The target was the DOC domain of human zinc finger ZZ-type and EF-hand domain-containing protein 1.

Target sequence: LVQKEKESPGDLTRSPEMDKLKSVAKCYAYIETSSNSADIDKMTNGETSSYWQSDGSACSHWIRLKMKPDVVLRHLSIAVAATDQSYMPQQVTVAVGRNASDLQEVRDVHIPSNVTGYVTLLENANVSQLYVQINIKRCLSDGCDTRIHGLRAVGFQRVKKSGVSVSDASAIWYWSLLTS

Starting minibinder sequence: QTLRAYLSRLVQRLLADDDPTTRFYDVDIIVTDPDGNRYAFSIAVQRNDDGRFDILSATYRKL

Predicted complex (target, then binder):
């Protein structure tokens, strides 16, 4: 009795497919890419048999998410395929910022050459910035073009609350701020 | 340490009866100290799986 009811207090009799849809909910407003933006849906459609491929005019590439307002991004991953040879990403970074022209890199990930499937770029993150950019810095065997077989971004909306309080101590601010 | 503990108590009181399925909050609290100074805090908060609240970040300005 207690086990079932307490494990799922808000869990209605929903199907597993509906739970999957909630976990894939779009936390971003749109995606831009460094090239071939017409093919973005080939990496966002949930099928790793298709891919977005860059156009090869440069040897580094990027994918940029503009996040929905008031979103905390928790998880970010890209799917790769070891059979892509020189198209396979090898060094990937994640950069975040309030605007697209001023991004700060927060992750640097090396992808082993034998990996096929999703590679986690952010996990248990608390990214609140409006822009999140995946930079493909190097591909296997110094390839210039890249392929991304999937993109997953999972985030949650923040709820705004306001309040007031009266403190009985003036000094508490100094100690916490100074010793952080 | 005392500031974090104080803010945690305020957040807990403010959010205690809120929707338990809500995971993340932006909390704005105006605090008045005994000298009459007012401070505006902006606090990012997460509800953990155990129902407790963690402060992810906090900033303030004096009003």

All structures and outcomes here were computed from predicted interfaces, not measured.

The first round, T32S+P34R, was predicted to be tolerated, ranking about level with the start. It trimmed a side chain on the binder's first strand and put a positive charge in the following loop. Neither design could be placed reliably on the target, and the start remained the current lead.

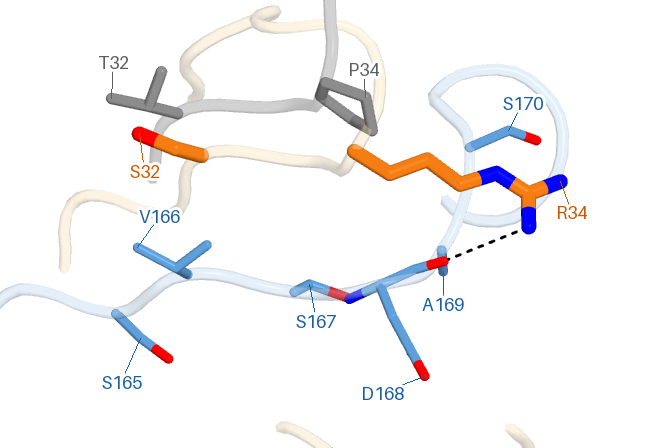
T32S+P34R is shown with target S165 to S170, with old side chains in gray, new ones in orange and target residues in blue. In every panel, a dashed line is a polar contact in that particular model; the text follows the consensus of the predictions, so the two can differ.

In round 2, L10H+Y25F+T32S+Y60E ranked lower. These replacements touched the binder's helix and its first and third strands, but the binding position was still uncertain, so no contact could explain the decline.

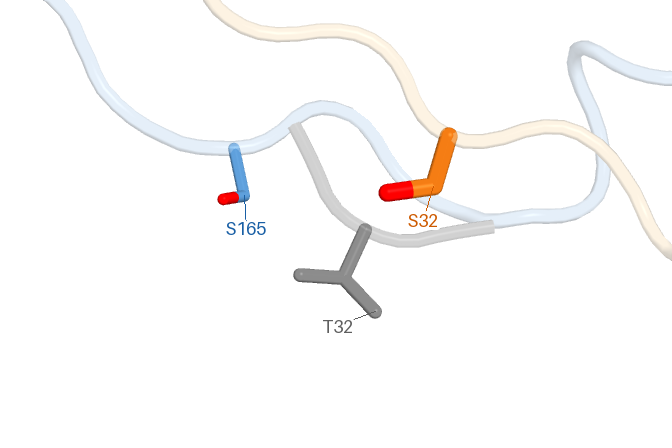
T32S is shown with target S165.

Round 3, T22I+I30T+V31I+Q46E, was predicted to improve binding and became the current lead. A defined binding mode appeared. The backbone of binder T30 hydrogen-bonded to that of target V164 and V166, as neighboring strands do in a sheet. Binder I22 lay against target V159 and I31 against target W175, matching hydrophobic surfaces, while E46 formed a salt bridge with target R74. Each could have helped, but none was tested alone.

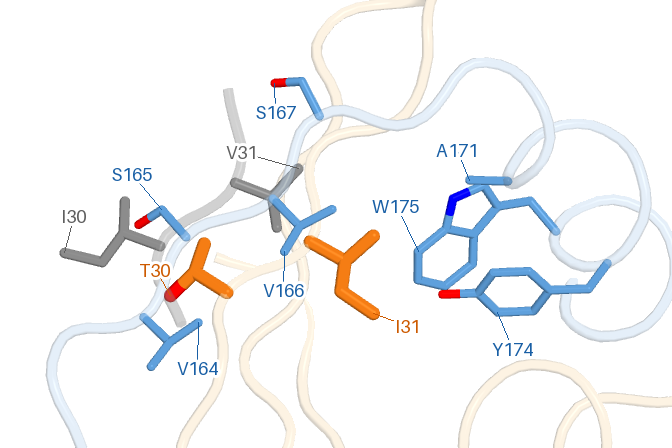
I30T+V31I is shown with target V164 to S167, A171, Y174 and W175.

With T32M+P34A+V45T in round 4, predicted binding was much stronger, and all three replacements were carried forward. Binder M32 kept threonine's backbone bond to target V166. A34 gave up proline's contact with target I172, and position 45 had no lasting contact before or after. The binder shifted, however, bringing its helix residues Y6 and L14 onto target I172 and K161, respectively. The gain may have come from this repositioning, since the replaced residues' own contacts did not explain it.

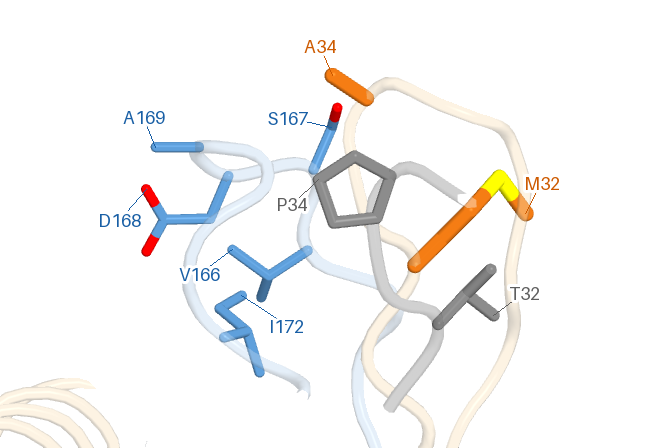
T32M+P34A is shown with target V166 to A169 and I172.

R23I+R47L+D49T+G51A, in round 5, was predicted to be severely damaging. In the current lead, binder R23 rested on target L21 and F156 despite the like charge of target R74 nearby, and D49 made a backbone hydrogen bond to target S15. Binder R47 and G51 only grazed the target. The variant had no reliable placement, so any relief of charge repulsion was apparently outweighed, perhaps by altered packing or loop shape.

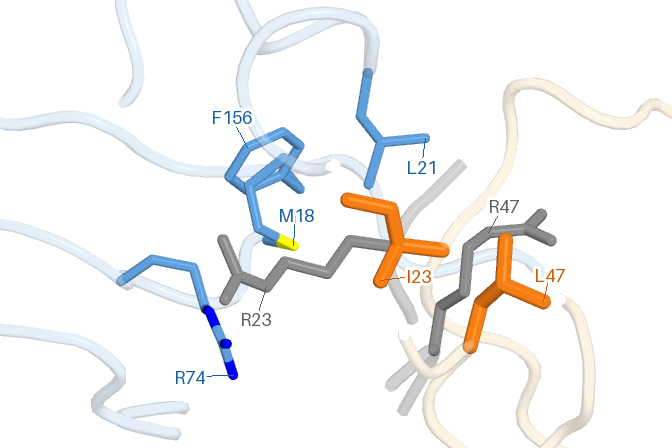
R23I+R47L is shown with target M18, L21, R74 and F156.

Round 6, Y6F+L14F+I29M+I31V, left the ranking essentially unchanged and was not kept. Binder F14 extended leucine's contact with target K161 to S162 and G163, M29 settled along target G163 to S165, and V31 reached target W175. Binder F6 kept W175 but lost target I172. Broader packing thus brought no net predicted advantage.

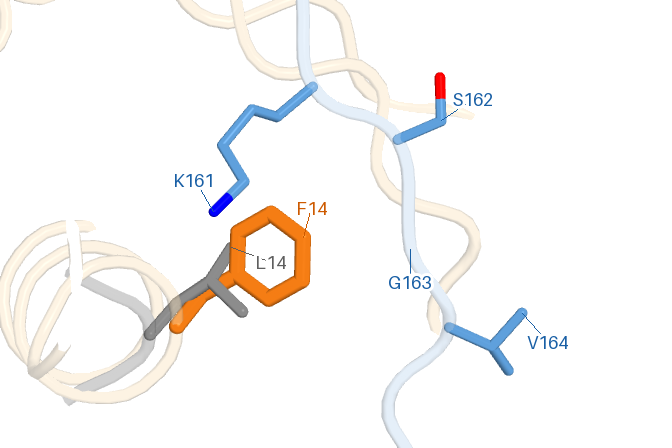
L14F is shown with target K161 to V164.

In round 7, I29M+I31V+M32T+T45V ranked far worse. Locally, little looked amiss: binder M29 met target V164 and V166, V31 met target W175, and T32 added a backbone bond to target D168. Yet the binder moved, losing its L14 contact with target K161 and its T21 backbone bond to target K22. Since I29M+I31V had been tolerated in round 6, the reversions at 32 and 45 were the likelier causes, though neither was isolated.

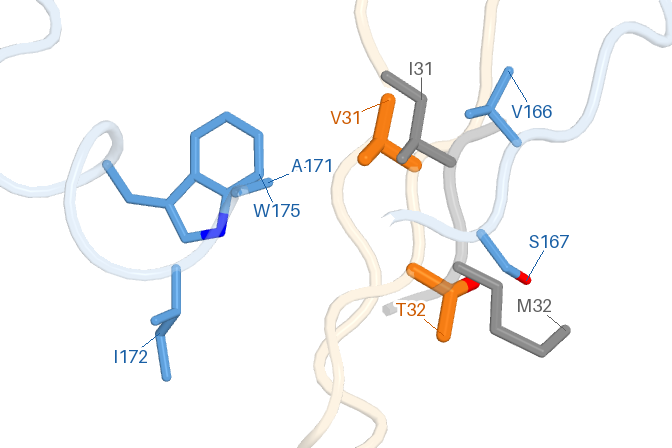
I31V+M32T is shown with target V166, S167, A171, I172 and W175.

Predicted binding was far weaker after round 8, P20F+D26W+D28K+D35T. Binder D26 and D28 had formed salt bridges with target R158 and K160, respectively, while pairing with the target's backbone; P20 and D35 had offered little contact. The variant had no dependable binding mode. Putting a bulky aromatic and a positive charge opposite this basic stretch probably undermined the pairing.

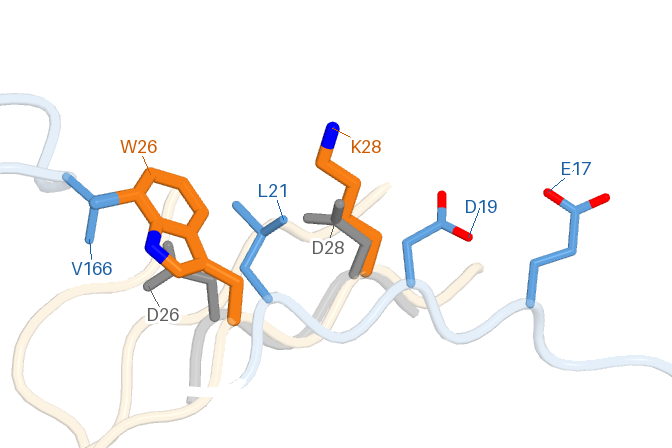
D26W+D28K is shown with target E17, D19, L21 and V166, with the old binder laid onto the new pose.

Round 9, L14T+T21S+D49N, was predicted to impair binding. Binder T14 still touched target K161 and added V164, and S21 preserved the backbone bond to target K22. Binder N49, however, lost aspartate's hydrogen bond to target S15, and D28 lost its backbone bond to target G163. These losses may have outweighed new helix contacts with target Y174.

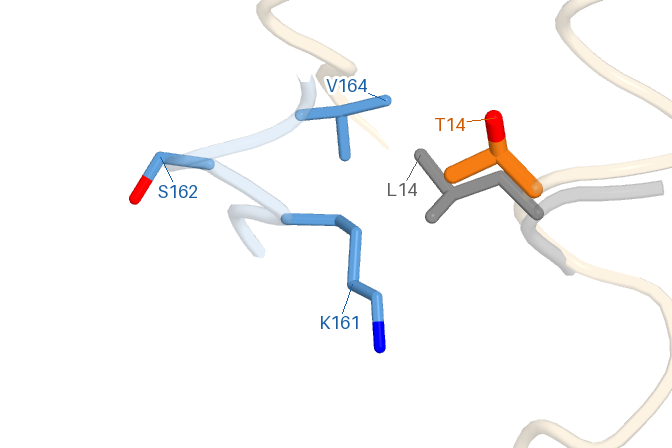
L14T is shown with target K161, S162 and V164.

L10R+D35N ranked about the same as the current lead in round 10 and was set aside. Binder L10 had only brushed target V166, whereas arginine lay against it and formed a salt bridge with target D168. Binder N35 gained contact with target I172. The binder also shifted and its Y6 left I172, so gains and losses may have cancelled.

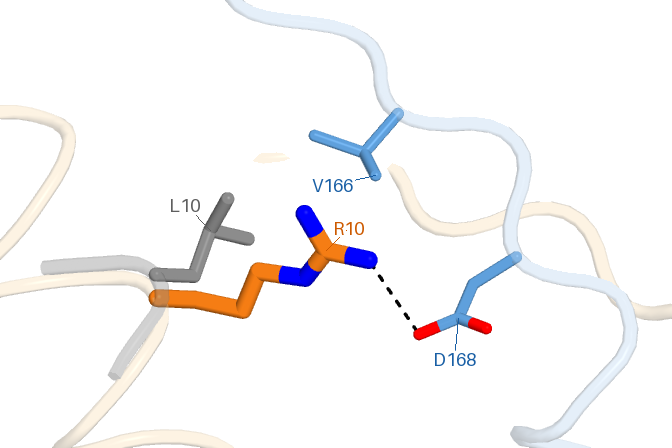
L10R is shown with target V166 and D168.

In round 11, L10R+Q12N was predicted to be slightly advantageous and became the current lead. Binder R10 again met target V166 and D168, a pair suited to arginine's nonpolar stem and charged tip. Position 12 made no persistent contact as either residue. This time binder I29 also packed against target V166, and T30 regained a backbone bond to target V164 lost in round 4, which may account for the small edge.

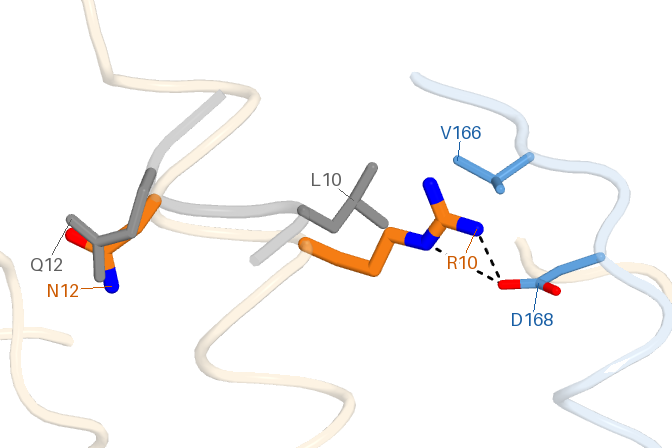
L10R+Q12N is shown with target V166 and D168.

Round 12, Q1V+L3Y+Y6E, ranked lower. Binder Y3 touched more of the target's helix than leucine had, but V1 lost glutamine's contacts with target W173 and Y174. Binder E6 met only target W175, giving up tyrosine's hydrogen bond to target D168 and its packing on A171 and Y174. The binder's R10 salt bridge also disappeared. An acid plausibly suited the neighborhood of D168 poorly.

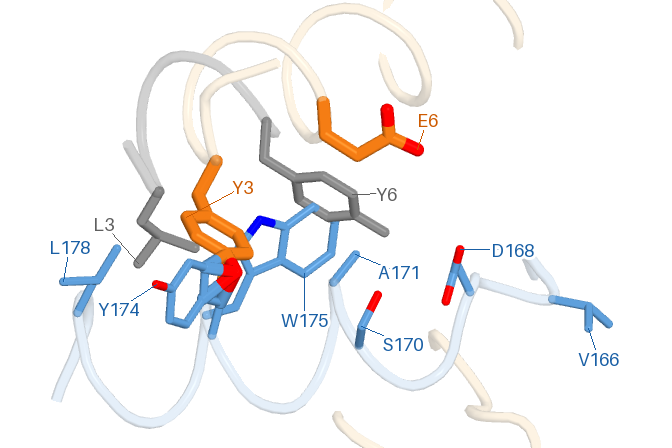
L3Y+Y6E is shown with target residues including D168, A171, Y174, W175 and L178.

R23L+F24K+D33I was predicted to impair binding greatly in round 13, leaving no credible placement. Binder F24 had nestled among target V72, R74, F156 and R158, so lysine would trade aromatic packing for a positive charge near arginines. That was a plausible cause, although binder R23, against target L21 and F156, and D33, against target I172, were replaced too.

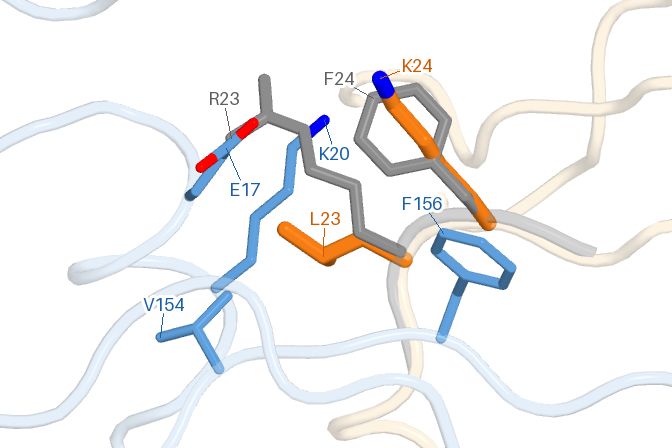
R23L+F24K is shown with target E17, K20, V154 and F156, with the old binder laid onto the new pose.

In round 14, R10L+A34P ranked far lower, again without a well-defined complex. Leucine could not retain the salt bridge from binder R10 to target D168, and proline would constrain the loop where binder A34 had touched target A169 and I172. Either reversion could have contributed.

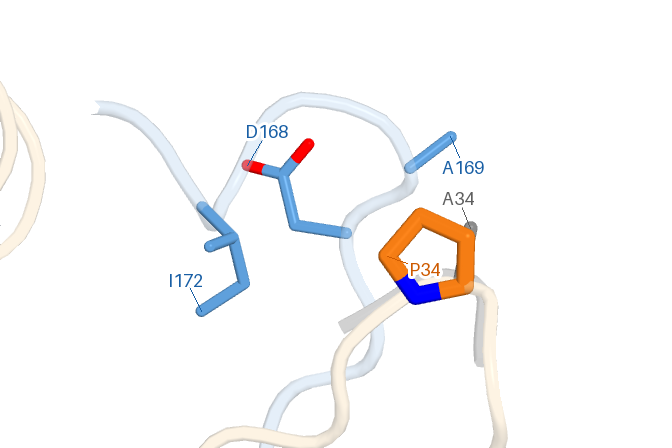
A34P is shown with target D168, A169 and I172.

Round 15, L15Q+R23W+I29L+T30Y, gave much weaker predicted binding. Binder I29 had packed against target V164 and V166 while T30 paired with their backbone; L15 had merely skimmed target K161. Removing two β-branched residues may have unsettled the strand, and tryptophan may have fitted poorly at binder position 23. The variant's placement was too uncertain to tell.

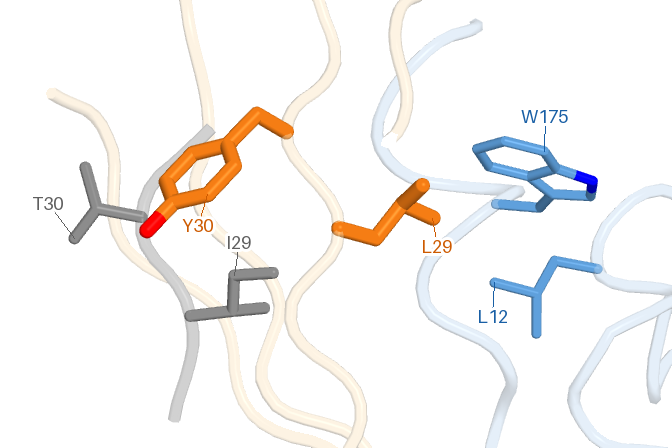
I29L+T30Y is shown with target L12 and W175, with the old binder laid onto the new pose.

M32T+A34P was predicted to be tolerated in round 16, and the current lead stayed. Binder T32 kept methionine's backbone bonds to target V166 and D168, which need no particular side chain. Binder P34 retained target A169 and exchanged I172 for Y174. Neither residue was therefore always harmful, which cautioned against blaming them alone for rounds 7 and 14.

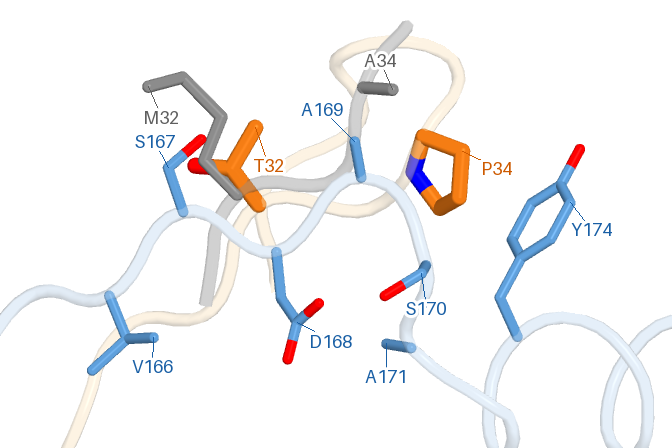
M32T+A34P is shown with target V166 to A171 and Y174.

Round 17, R10L+D49M, was predicted to be strongly damaging. Binder L10 lost the salt bridge to target D168 and scarcely reached V166, while M49 traded the hydrogen bond to target S15 for packing on L12 and M18. Both variants with R10L fell sharply, suggesting that arginine mattered in this background. Still, the round 4 design had leucine there and ranked only slightly below the current lead, so the bridge alone seemed an incomplete explanation.

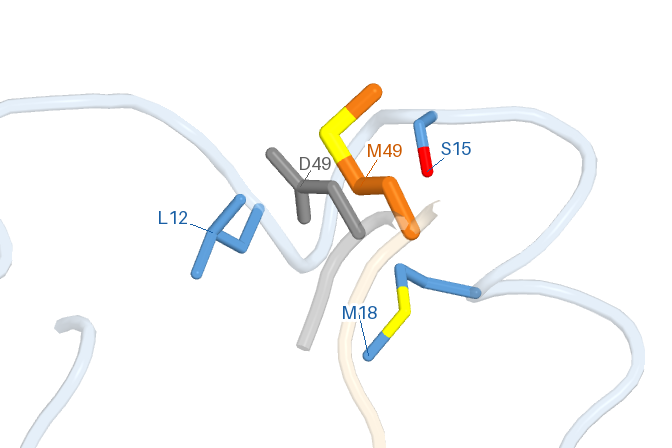
D49M is shown with target L12, S15 and M18.

In round 18, T2S+Y6F+M32T+D35N ranked worse. Binder F6 still lay against target D168 and A171 but lacked the hydroxyl to hydrogen-bond with D168. Binder T32 kept the backbone pairing, and positions 2 and 35 had been marginal. The lost bond may have mattered, although Y6F had been tolerated among other replacements in round 6, before that bond appeared.

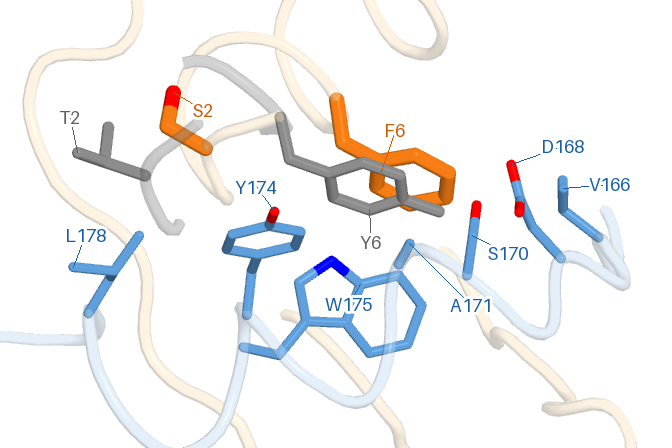
T2S+Y6F is shown with target residues including D168, A171, Y174, W175 and L178.

The best design overall came from round 11 and carried L10R+Q12N+T22I+I30T+V31I+T32M+P34A+V45T+Q46E. It ranked far higher than the start, with a moderately confident predicted interface.

Final sequence: QTLRAYLSRRVNRLLADDDPTIRFYDVDITIMDADGNRYAFSIATERNDDGRFDILSATYRKL

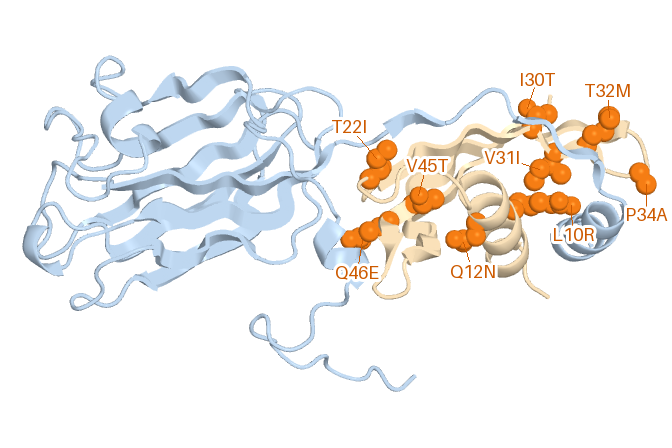
The whole final complex is shown with the target in pale blue, the binder in pale orange and side chains that differ from the start as orange spheres.

The predictions favored a binder whose first strand, through positions 24, 26, 28, 30 and 32, paired backbone to backbone with target V159 to D168. Along that strand they favored an aromatic F24 against target V72 and F156, acidic D26 and D28 opposite target R158 and K160, and β-branched I29 and T30 beside target V164 and V166. Around it, binder I22 covered target V159, Y39 and F41 lay on target W175, and acidic E46 met target R74. On the binder's helix, the favored design placed hydrophobic L3 against target W175 and L178, and offered target D168 both the hydroxyl of Y6 and the charge of R10.

The predictions disfavored variants that put positive charge at binder position 24 or 28, bulky aromatics at 26 or 30, or an acid at 6, or that returned R10 to leucine. Every variant replacing binder R23 or D49 also ranked lower, whereas positions 32 and 34 allowed alternatives in some settings. Because replacements always came in groups, these preferences for individual positions remained inferences.